The target is a bacterial DUF3387 domain-containing protein.

Target sequence: MAKEMLDLADKENEMGLTNEEMAFYDALTKPQVVKDLYTNDQLIGITKELTEQLRKSRTIDWEKTESARAGMRRMIKRVLKKYDYPPEGDEEAMTTVIQQCEMWTDNI

Starting antibody Fv, numbered sequentially along each chain: VH: EVQLVESGGGLVQPGGSLRLSCAASGFTFSVHSMVWVRQAPGKGLEWVAFIQSYLLNTYYADTMKGRFTISRDNSKNTLYLQMNSLRAEDTAVYYCTRLSPGRFHLDVWGQGTLVTVSS VL: DIQMTQSPSSLSASVGDRVTITCSASSSVKLIYWYQQKPGKSPKPWIYRTSKLYSGVPSRFSGSGSGTDFTLTISSLQPEDFATYYCQHGGNNPGTFGQGTKVEIK

Here is the predicted structure of the unmutated complex.
């Protein structure tokens, strides 16, 4: 990956999110009902906390062991529960967010 | 238990100032946007000021006209309302309220603190 | 700003009556919220997301509507339902409240 593309991925947009963080934001907001129930400030806050926790807990081999993946999923759920996410009736949104977190770790 | 407790209300002369405080407990204060809502005697509900949870932007109803300042101290789990240049029309019960994440409504209310502005 | 208009402003009804309160928005809104306030008390969350009852709210209450027109209905009015009911829309900023509907029981 070219250095220039990495630099562009690190720049923050008008919401204060990098391109990398926008991928998590997009996953969180994939169900339309989330955009109806959360303010952008709350969604940005969830996005930033989630990515910060993923960066802190990441290991080179976390995705290769069942124990490490289970630990990551528990952390994701704990962060989301603090914000009462997902909304009632949209529990499948949790799976989408977990998949995005796993894809992010795989593509570093 | 989730709780909001207001303080700092009282009797004040027109042109005076008051600072209201709201102590929060039983929840993660820093992830909730907070709203001050007031109710004049015998009248309906009117939101006064709003502060975001993460970006900390502040918003005010037009009727405040720059006289009120909302702030928060997340390390003390406390919300504030600085009220300056008070008028008789500001006489009301002032409620501290929490904006629910994922419900987008005011899901927790304090008991209110009475502000009376008169000579 | 979206204005919320409640109707009626007040009503009196007998125990057992069906009561309907309306809330009209000046432009289309997706979701609204209802609060119950008894005299001398702070408002309580009552109905959220237009139609869902908050924990502890009796099943005789219901909410419905879409677009600009929303209702709160009490299927069989009880003495403890004496209160003022407020609607509110939600968005990125706090929405305005309706002016309230006072329900009195004879």
């Amino acid at each position: 990956m070219a250095k220039e593309m990495l630099d562009l991925a690190d720049k923050e947009n008008e919401m204060g999110l990098t391109n990398e963080e926008m991928a998590f934001y997009d996953a969180l907001t994939k169900p339309q009902v989330v955009k109806d129930l959360y303010t952008n400030d709350q969604l940005i806050g969830i996005t930033k906390e989630l990515t910060e926790q993923l960066r802190k807990s990441r290991t080179i081999d976390w995705e290769k062991t069942e124990s490490a993946r289970a630990g990551m999923r528990r952390m994701i759920k704990r962060v989301l529960k603090k914000y009462d996410y997902p909304p009632e009736g949209d529990e499948e949104a949790m799976t989408t967010v977990i998949q995005q977190c796993e894809m992010w770790t795989d593509n570093i | 238990e989730v709780q909001l407790v207001e303080s700092g209300g009282g009797l004040v002369q027109p042109g005076g100032s008051l600072r209201l405080s709201c102590a929060a407990s039983g929840f993660t204060f820093s992830v909730h946007s907070m709203v001050w809502v007031r109710q004049a005697p015998g009248k309906g509900l009117e939101w006064v000021a709003f502060i975001q949870s993460y970006l900390l932007n502040t918003y005010y109803a037009d009727t405040m006209k720059g006289r009120f300042t909302i702030s928060r101290d997340n390390s003390k789990n406390t919300l504030y309302l600085q009220m300056n240049s008070l008028r008789a029309e500001d006489t009301a019960v002032y409620y501290c309220t929490r904006l629910s994440p994922g419900r987008f409504h005011l899901d927790v209310w304090g008991q209110g603190t009475l502000v009376t502005v008169s000579s | 700003d979206i204005q919320m208009t409640q109707s009626p402003s007040s009503l009196s009804a007998s125990v057992g009556d069906r009561v309907t309160i309306t809330c009209s928005a000046s432009s289309s809104v997706k979701l609204i919220y209802w609060y119950q306030q008894k005299p001398g008390k702070s408002p309580k969350p009552w109905i959220y997301r237009t139609s869902k009852l908050y924990s502890g709210v009796p099943s005789r209450f219901s909410g419905s509507g879409s677009g600009t027109d929303f209702t709160l209905t009490i299927s069989s009015l009880q003495p403890e339902d004496f209160a003022t009911y407020y609607c509110q829309h939600g968005g990125n900023n706090p929405g305005t409240f309706g002016q309230g509907t006072k329900v009195e029981i004879k």

All structures and binding changes here are computational predictions, not measurements.

Q: Is heavy L55V + G102D predicted to bind better, worse, or the same as the starting design?

A: Far worse. Originally, heavy Leu55 in CDR-H2 rests against target Asp41 and forms a backbone hydrogen bond with it, while heavy Gly102 in CDR-H3 grazes target Leu37, Tyr38 and Tyr83. The mutant cannot be placed reliably. Aspartate may fit poorly where glycine sat, but either mutation could be responsible.

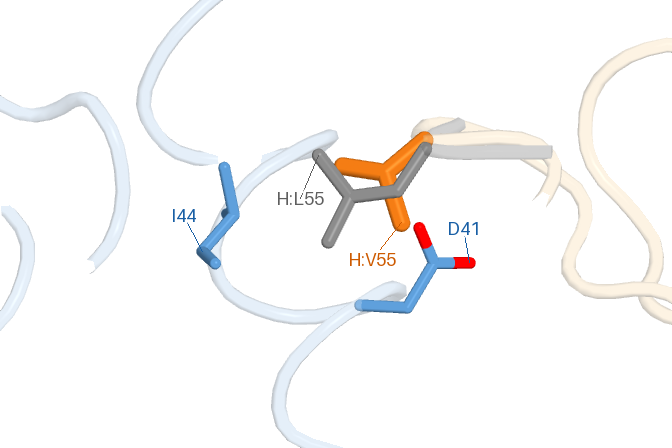
Heavy L55V overlaid on the earlier pose, with the old side chain gray, the new one orange, and target Asp41 and Ile44 blue. Here and below, any dashes link polar atoms that lie close in one sampled model; only those that persist from model to model count as bonds in the text.

Q: In predicted binding, is heavy S53R + light Y33L an improvement or a regression over the starting design?

A: A large regression. Heavy Ser53 hydrogen-bonds to target Asp41 through both backbone and side chain, and light Tyr33 skims target Leu37. No dependable pose emerges after the mutations. Arginine might be too bulky here despite its complementary charge, though its effect is not isolated.

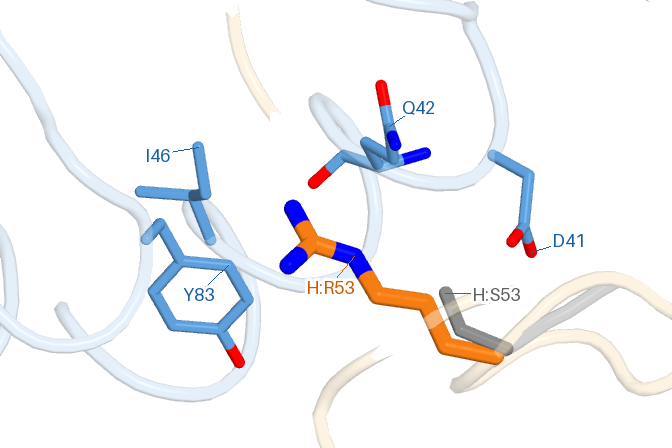
Heavy S53R overlaid on the earlier pose, near target Asp41, Gln42, Ile46 and Tyr83.

Q: Which tag fits the predicted binding of light G95I: better, worse or tie?

A: Tie. Neither glycine nor isoleucine at this CDR-L3 position keeps a contact with the target. The starting design remains the current lead.

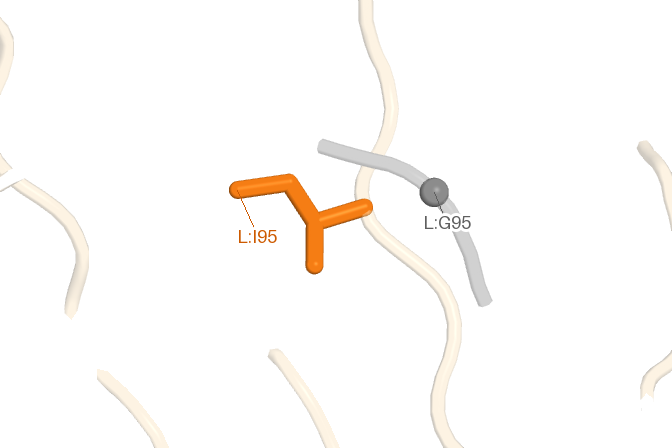
Light G95I, with no target residue close enough to draw.

Q: Is heavy Q52E + heavy F104I + light K30S expected to bind better, worse, or the same as the current lead?

A: Better, and all three mutations carry forward. Heavy Phe104 lay against target Leu37 and Thr39, whereas isoleucine meets Leu37 and Tyr38. Heavy Gly102 and Arg103 gain backbone-to-backbone hydrogen bonds with target Leu37, so the smaller side chain may let CDR-H3 settle closer.

The other changes look less helpful: heavy Glu52 puts a negative charge beside target Asp41, and light Ser30 gives up lysine's salt bridge to target Asp36. Still, only the combination can be credited.

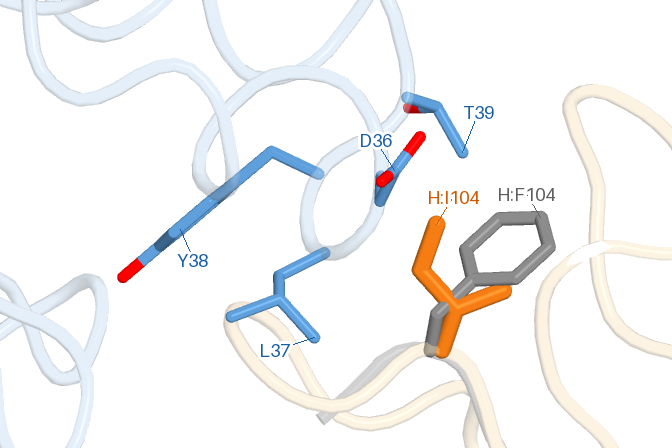
Heavy F104I beside target Asp36, Leu37, Tyr38 and Thr39.

Q: In modelled binding, is heavy P101L an improvement or a regression over the current lead?

A: An improvement, and it is kept. Heavy Pro101 leaned on target Tyr83, and leucine extends that contact to Gln42 and Asp84. Neighbouring heavy Ser100 gains a backbone hydrogen bond to target Gln42. A longer nonpolar side chain and a freer backbone could both help the loop fit.

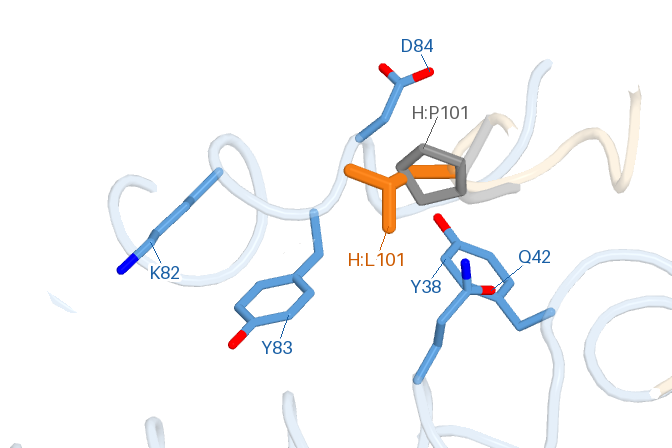
Heavy P101L among target Gln42, Tyr83 and Asp84.

Q: How would you tag the prediction for heavy G102L: better, worse or tie?

A: Worse, by a wide margin. Leucine reaches target Leu37, Tyr38, Asp84 and Pro87, but glycine's backbone hydrogen bond with Leu37 disappears. Heavy Leu101 also loses its packing against target Gln42, and light Tyr48 its hydrogen bond to target Glu88. The loop seems to need glycine's small size or flexibility more than extra contact.

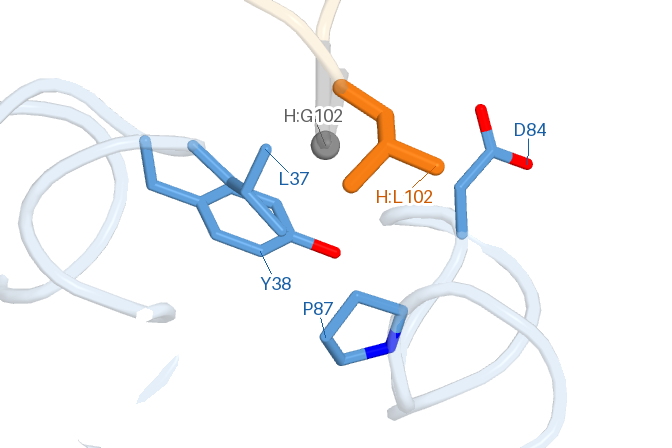
Heavy G102L against target Leu37, Tyr38, Asp84 and Pro87.

Q: Is light L31P + G95I predicted to bind better, worse, or the same as the current lead?

A: Better, so both mutations stay. Light Leu31 in CDR-L1 brushed target Asp36 and Leu37, and proline brushes only Leu37. Light residue 95 still makes no lasting contact, but the pose shifts. Heavy Leu55 moves its packing from target Asp41 to the nonpolar Met15 and Ile44, heavy Leu101 trades packing against target Gln42 for a backbone hydrogen bond, and heavy Val31 leaves target Tyr83.

The benefit therefore looks indirect. The earlier tie for light G95I points toward proline, although that comparison used a different lead.

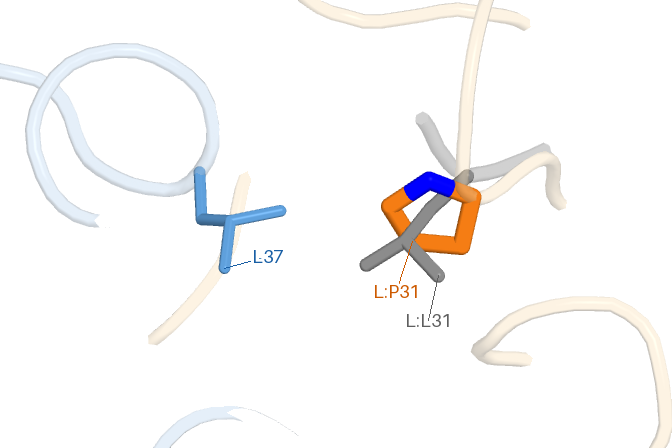
Light L31P near target Leu37, with the old binder overlaid on the new pose.

Q: In computed binding, is light Y48S an improvement or a regression over the current lead?

A: Neither; it performs on par, and the lead is unchanged. This framework tyrosine bonded to target Glu88 at the start, but now only grazes target Asp84. Serine has no stable contact, so apparently little is lost.

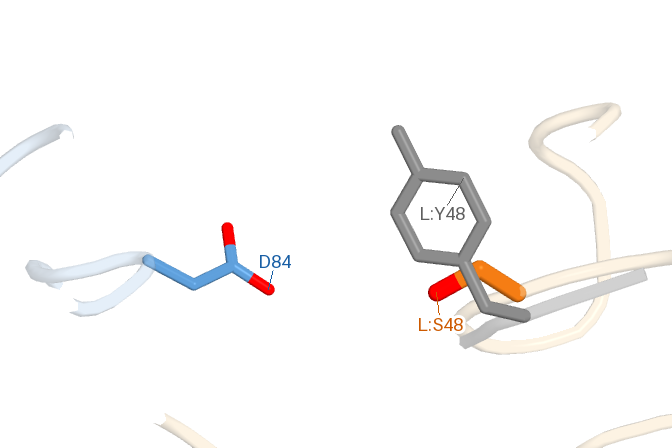
Light Y48S near target Asp84.

Q: Which tag does the prediction give heavy S53D + Y54R + R103F: better, worse or tie?

A: Worse. In the current lead, heavy Arg103 forms a salt bridge with target Asp84 and hydrogen-bonds to target Tyr38 and the backbones of Asp84 and Pro86. Phenylalanine packs in the same area but cannot supply those bonds. Heavy Asp53 replaces serine's side-chain bond to target Asp41 with a like charge, while heavy Arg54 keeps tyrosine's contacts and adds target Lys48. The lost polar bonds plausibly explain the decline.

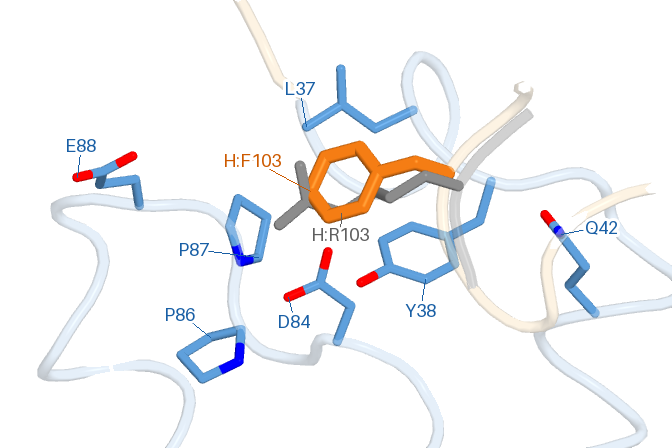
Heavy R103F among target Leu37, Tyr38, Asp84, Pro86 and Pro87.

Q: Is heavy S53R + heavy I104T + light G90N expected to bind better, worse, or the same as the current lead?

A: Far worse. Before the mutations, heavy Ser53 bonds to target Asp41, heavy Ile104 covers target Leu37, Tyr38 and Thr39, and light Gly90 just reaches target Asp36. The new placement is too uncertain to read. Both designs containing heavy S53R end this way, which makes it a suspect without clearing its partners.

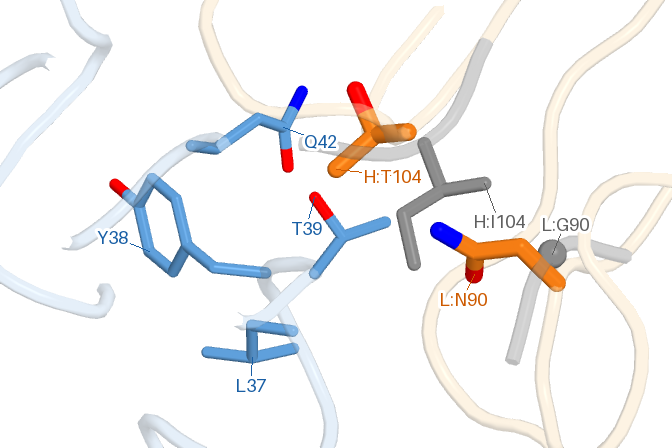
Heavy I104T + light G90N overlaid on the earlier pose, near target Leu37, Tyr38, Thr39 and Gln42.

Q: In predicted binding, is heavy E52R + L101P an improvement or a regression over the current lead?

A: A severe regression. Replacing heavy Glu52 removes a like charge beside target Asp41, yet no trustworthy pose results. Arginine may crowd the site, and proline may disturb heavy Leu101's backbone bond to target Gln42 and its packing against Lys82 and Tyr83. Earlier leads docked with proline here, so it may not be the whole explanation.

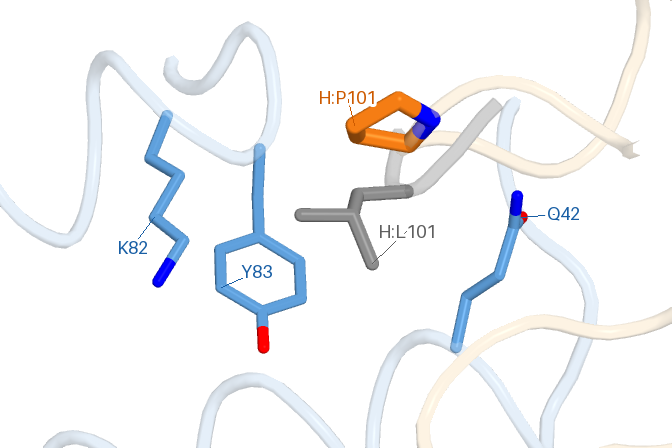
Heavy L101P overlaid on the earlier pose, beside target Gln42, Lys82 and Tyr83.

Q: How would you tag the modelled binding of heavy F50H + L99T: better, worse or tie?

A: Much worse. Heavy Phe50 in CDR-H2 lightly touches target Thr39, and heavy Leu99 in CDR-H3 skims Thr39 and Gln42. Neither replacement holds a contact. Heavy Ser100 and Leu101 lose their backbone bonds to target Gln42, and heavy Arg103 comes off target Leu37, although heavy Leu55 picks up packing against target Asn40 and Asp41. The original nonpolar residues may support the shape of CDR-H3.

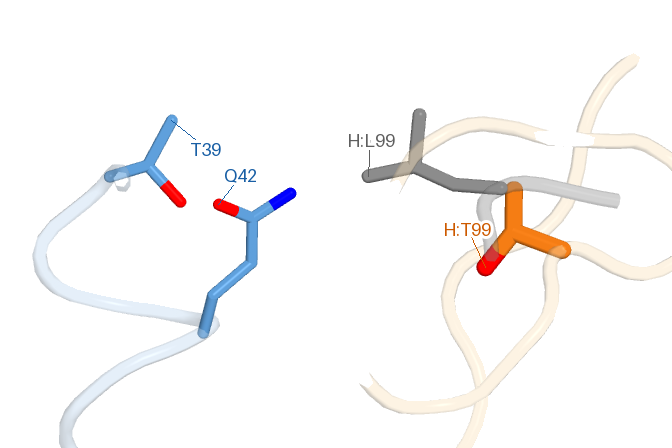
Heavy L99T near target Thr39 and Gln42.

Q: Is heavy I104H predicted to bind better, worse, or the same as the current lead?

A: Far worse. Histidine keeps isoleucine's packing against target Leu37, Tyr38 and Thr39, and even adds hydrogen bonds to the backbones of Asp36 and Leu37. However, the binder shifts: heavy Leu55 leaves target Met15, and heavy Leu101 loses its bond to target Gln42 and its contact with Lys82. Some starting contacts return, including light Tyr48 with target Glu88. The new bonds seem to come at the expense of the wider fit.

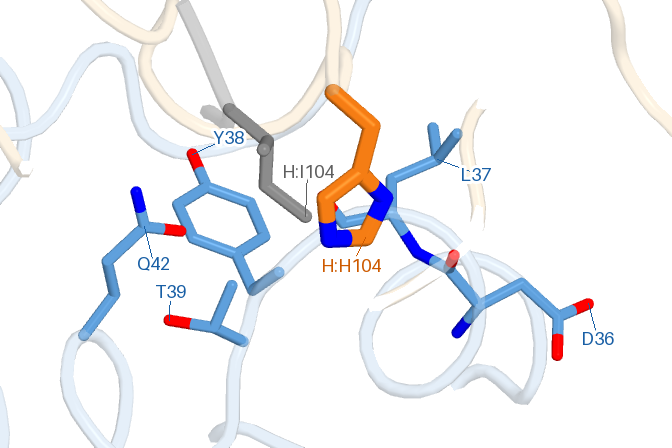
Heavy I104H beside target Asp36, Leu37, Tyr38 and Thr39.

Q: In computed binding, is heavy L101Q an improvement or a regression over the current lead?

A: A large regression. Glutamine bonds to target Gln42 through its side chain, where leucine used its backbone, and it packs against Gln42, Tyr83 and Asp84 but no longer Lys82. As the pose moves, heavy Val31 regains target Lys82 and Tyr83, but heavy Leu55 leaves target Met15, and heavy Arg103 loses target Leu37 and its bond to Tyr38. A polar side chain here appears to pull the loop out of place.

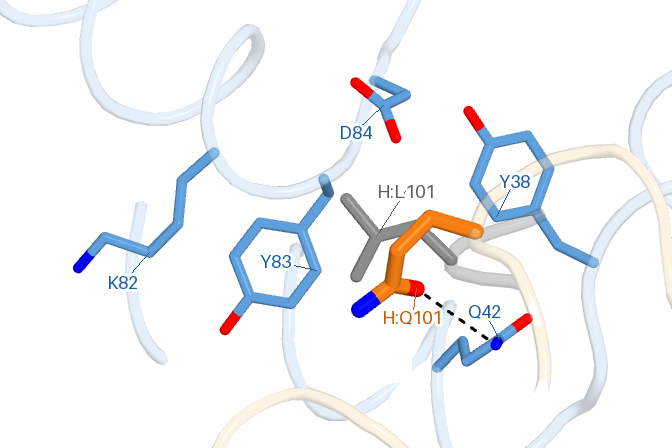
Heavy L101Q near target Gln42, Lys82, Tyr83 and Asp84, with the old binder overlaid on the new pose.

Q: Which tag fits the predicted binding of heavy Y54I + R103N: better, worse or tie?

A: Worse. Heavy Ile54 preserves tyrosine's contacts with target Asp41, Ile44 and Gly45. Heavy Asn103 retains only the backbone bond to target Gln42, losing arginine's packing, other hydrogen bonds and salt bridge to Asp84. The short, neutral asparagine is the likelier cause, though it is not tested alone.

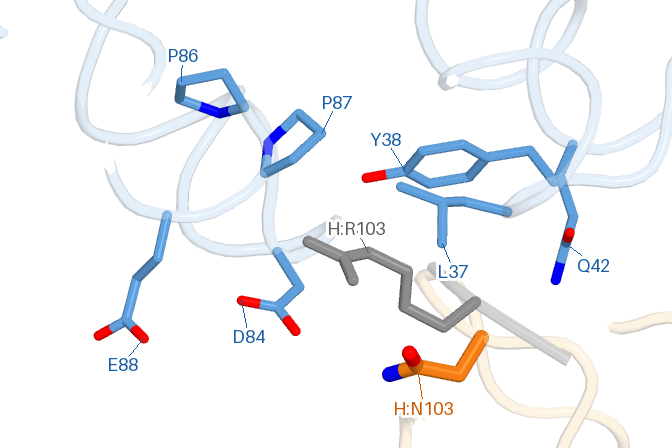
Heavy R103N among target Tyr38, Gln42, Asp84 and Pro86.

The best design overall carries heavy Q52E + P101L + F104I and light K30S + L31P + G95I. It has a confidently modelled interface and is predicted to bind far better than the start.

Final sequence: VH: EVQLVESGGGLVQPGGSLRLSCAASGFTFSVHSMVWVRQAPGKGLEWVAFIESYLLNTYYADTMKGRFTISRDNSKNTLYLQMNSLRAEDTAVYYCTRLSLGRIHLDVWGQGTLVTVSS VL: DIQMTQSPSSLSASVGDRVTITCSASSSVSPIYWYQQKPGKSPKPWIYRTSKLYSGVPSRFSGSGSGTDFTLTISSLQPEDFATYYCQHGGNNPITFGQGTKVEIK

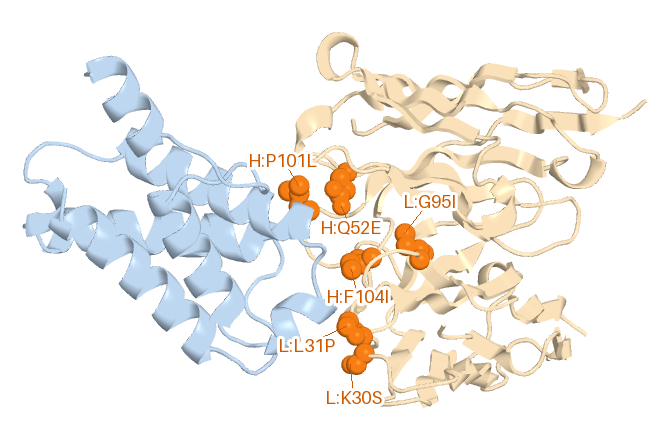
The final complex, with the target pale blue, the binder pale orange, and side chains that differ from the start as orange spheres.

The predictions favor an interface carried mainly by the heavy chain. Target Asp41 takes hydrogen bonds from heavy Ser33, Ser53 and the backbone of heavy residues 53 to 55, which suggests keeping position 53 small and polar. Heavy Tyr54 and Leu55 supply packing surface for target Ile44, Gly45 and Met15.

In CDR-H3, they favor leucine at 101 against target Lys82 and Tyr83, glycine at 102, a long, positive arginine at 103 for target Asp84, and an aliphatic isoleucine at 104 over target Leu37, Tyr38 and Thr39. The loop's backbone should stay bonded to target Gln42. Light Arg49 adds salt bridges to target Asp84 and Glu88.

The predictions disfavor bulk at heavy 102, glutamine at heavy 101 and histidine at heavy 104, even when these make new contacts. Less certainly, because the mutations came in groups, they argue against arginine at heavy 52 or 53, replacing heavy Arg103, and making heavy Phe50 and Leu99 polar.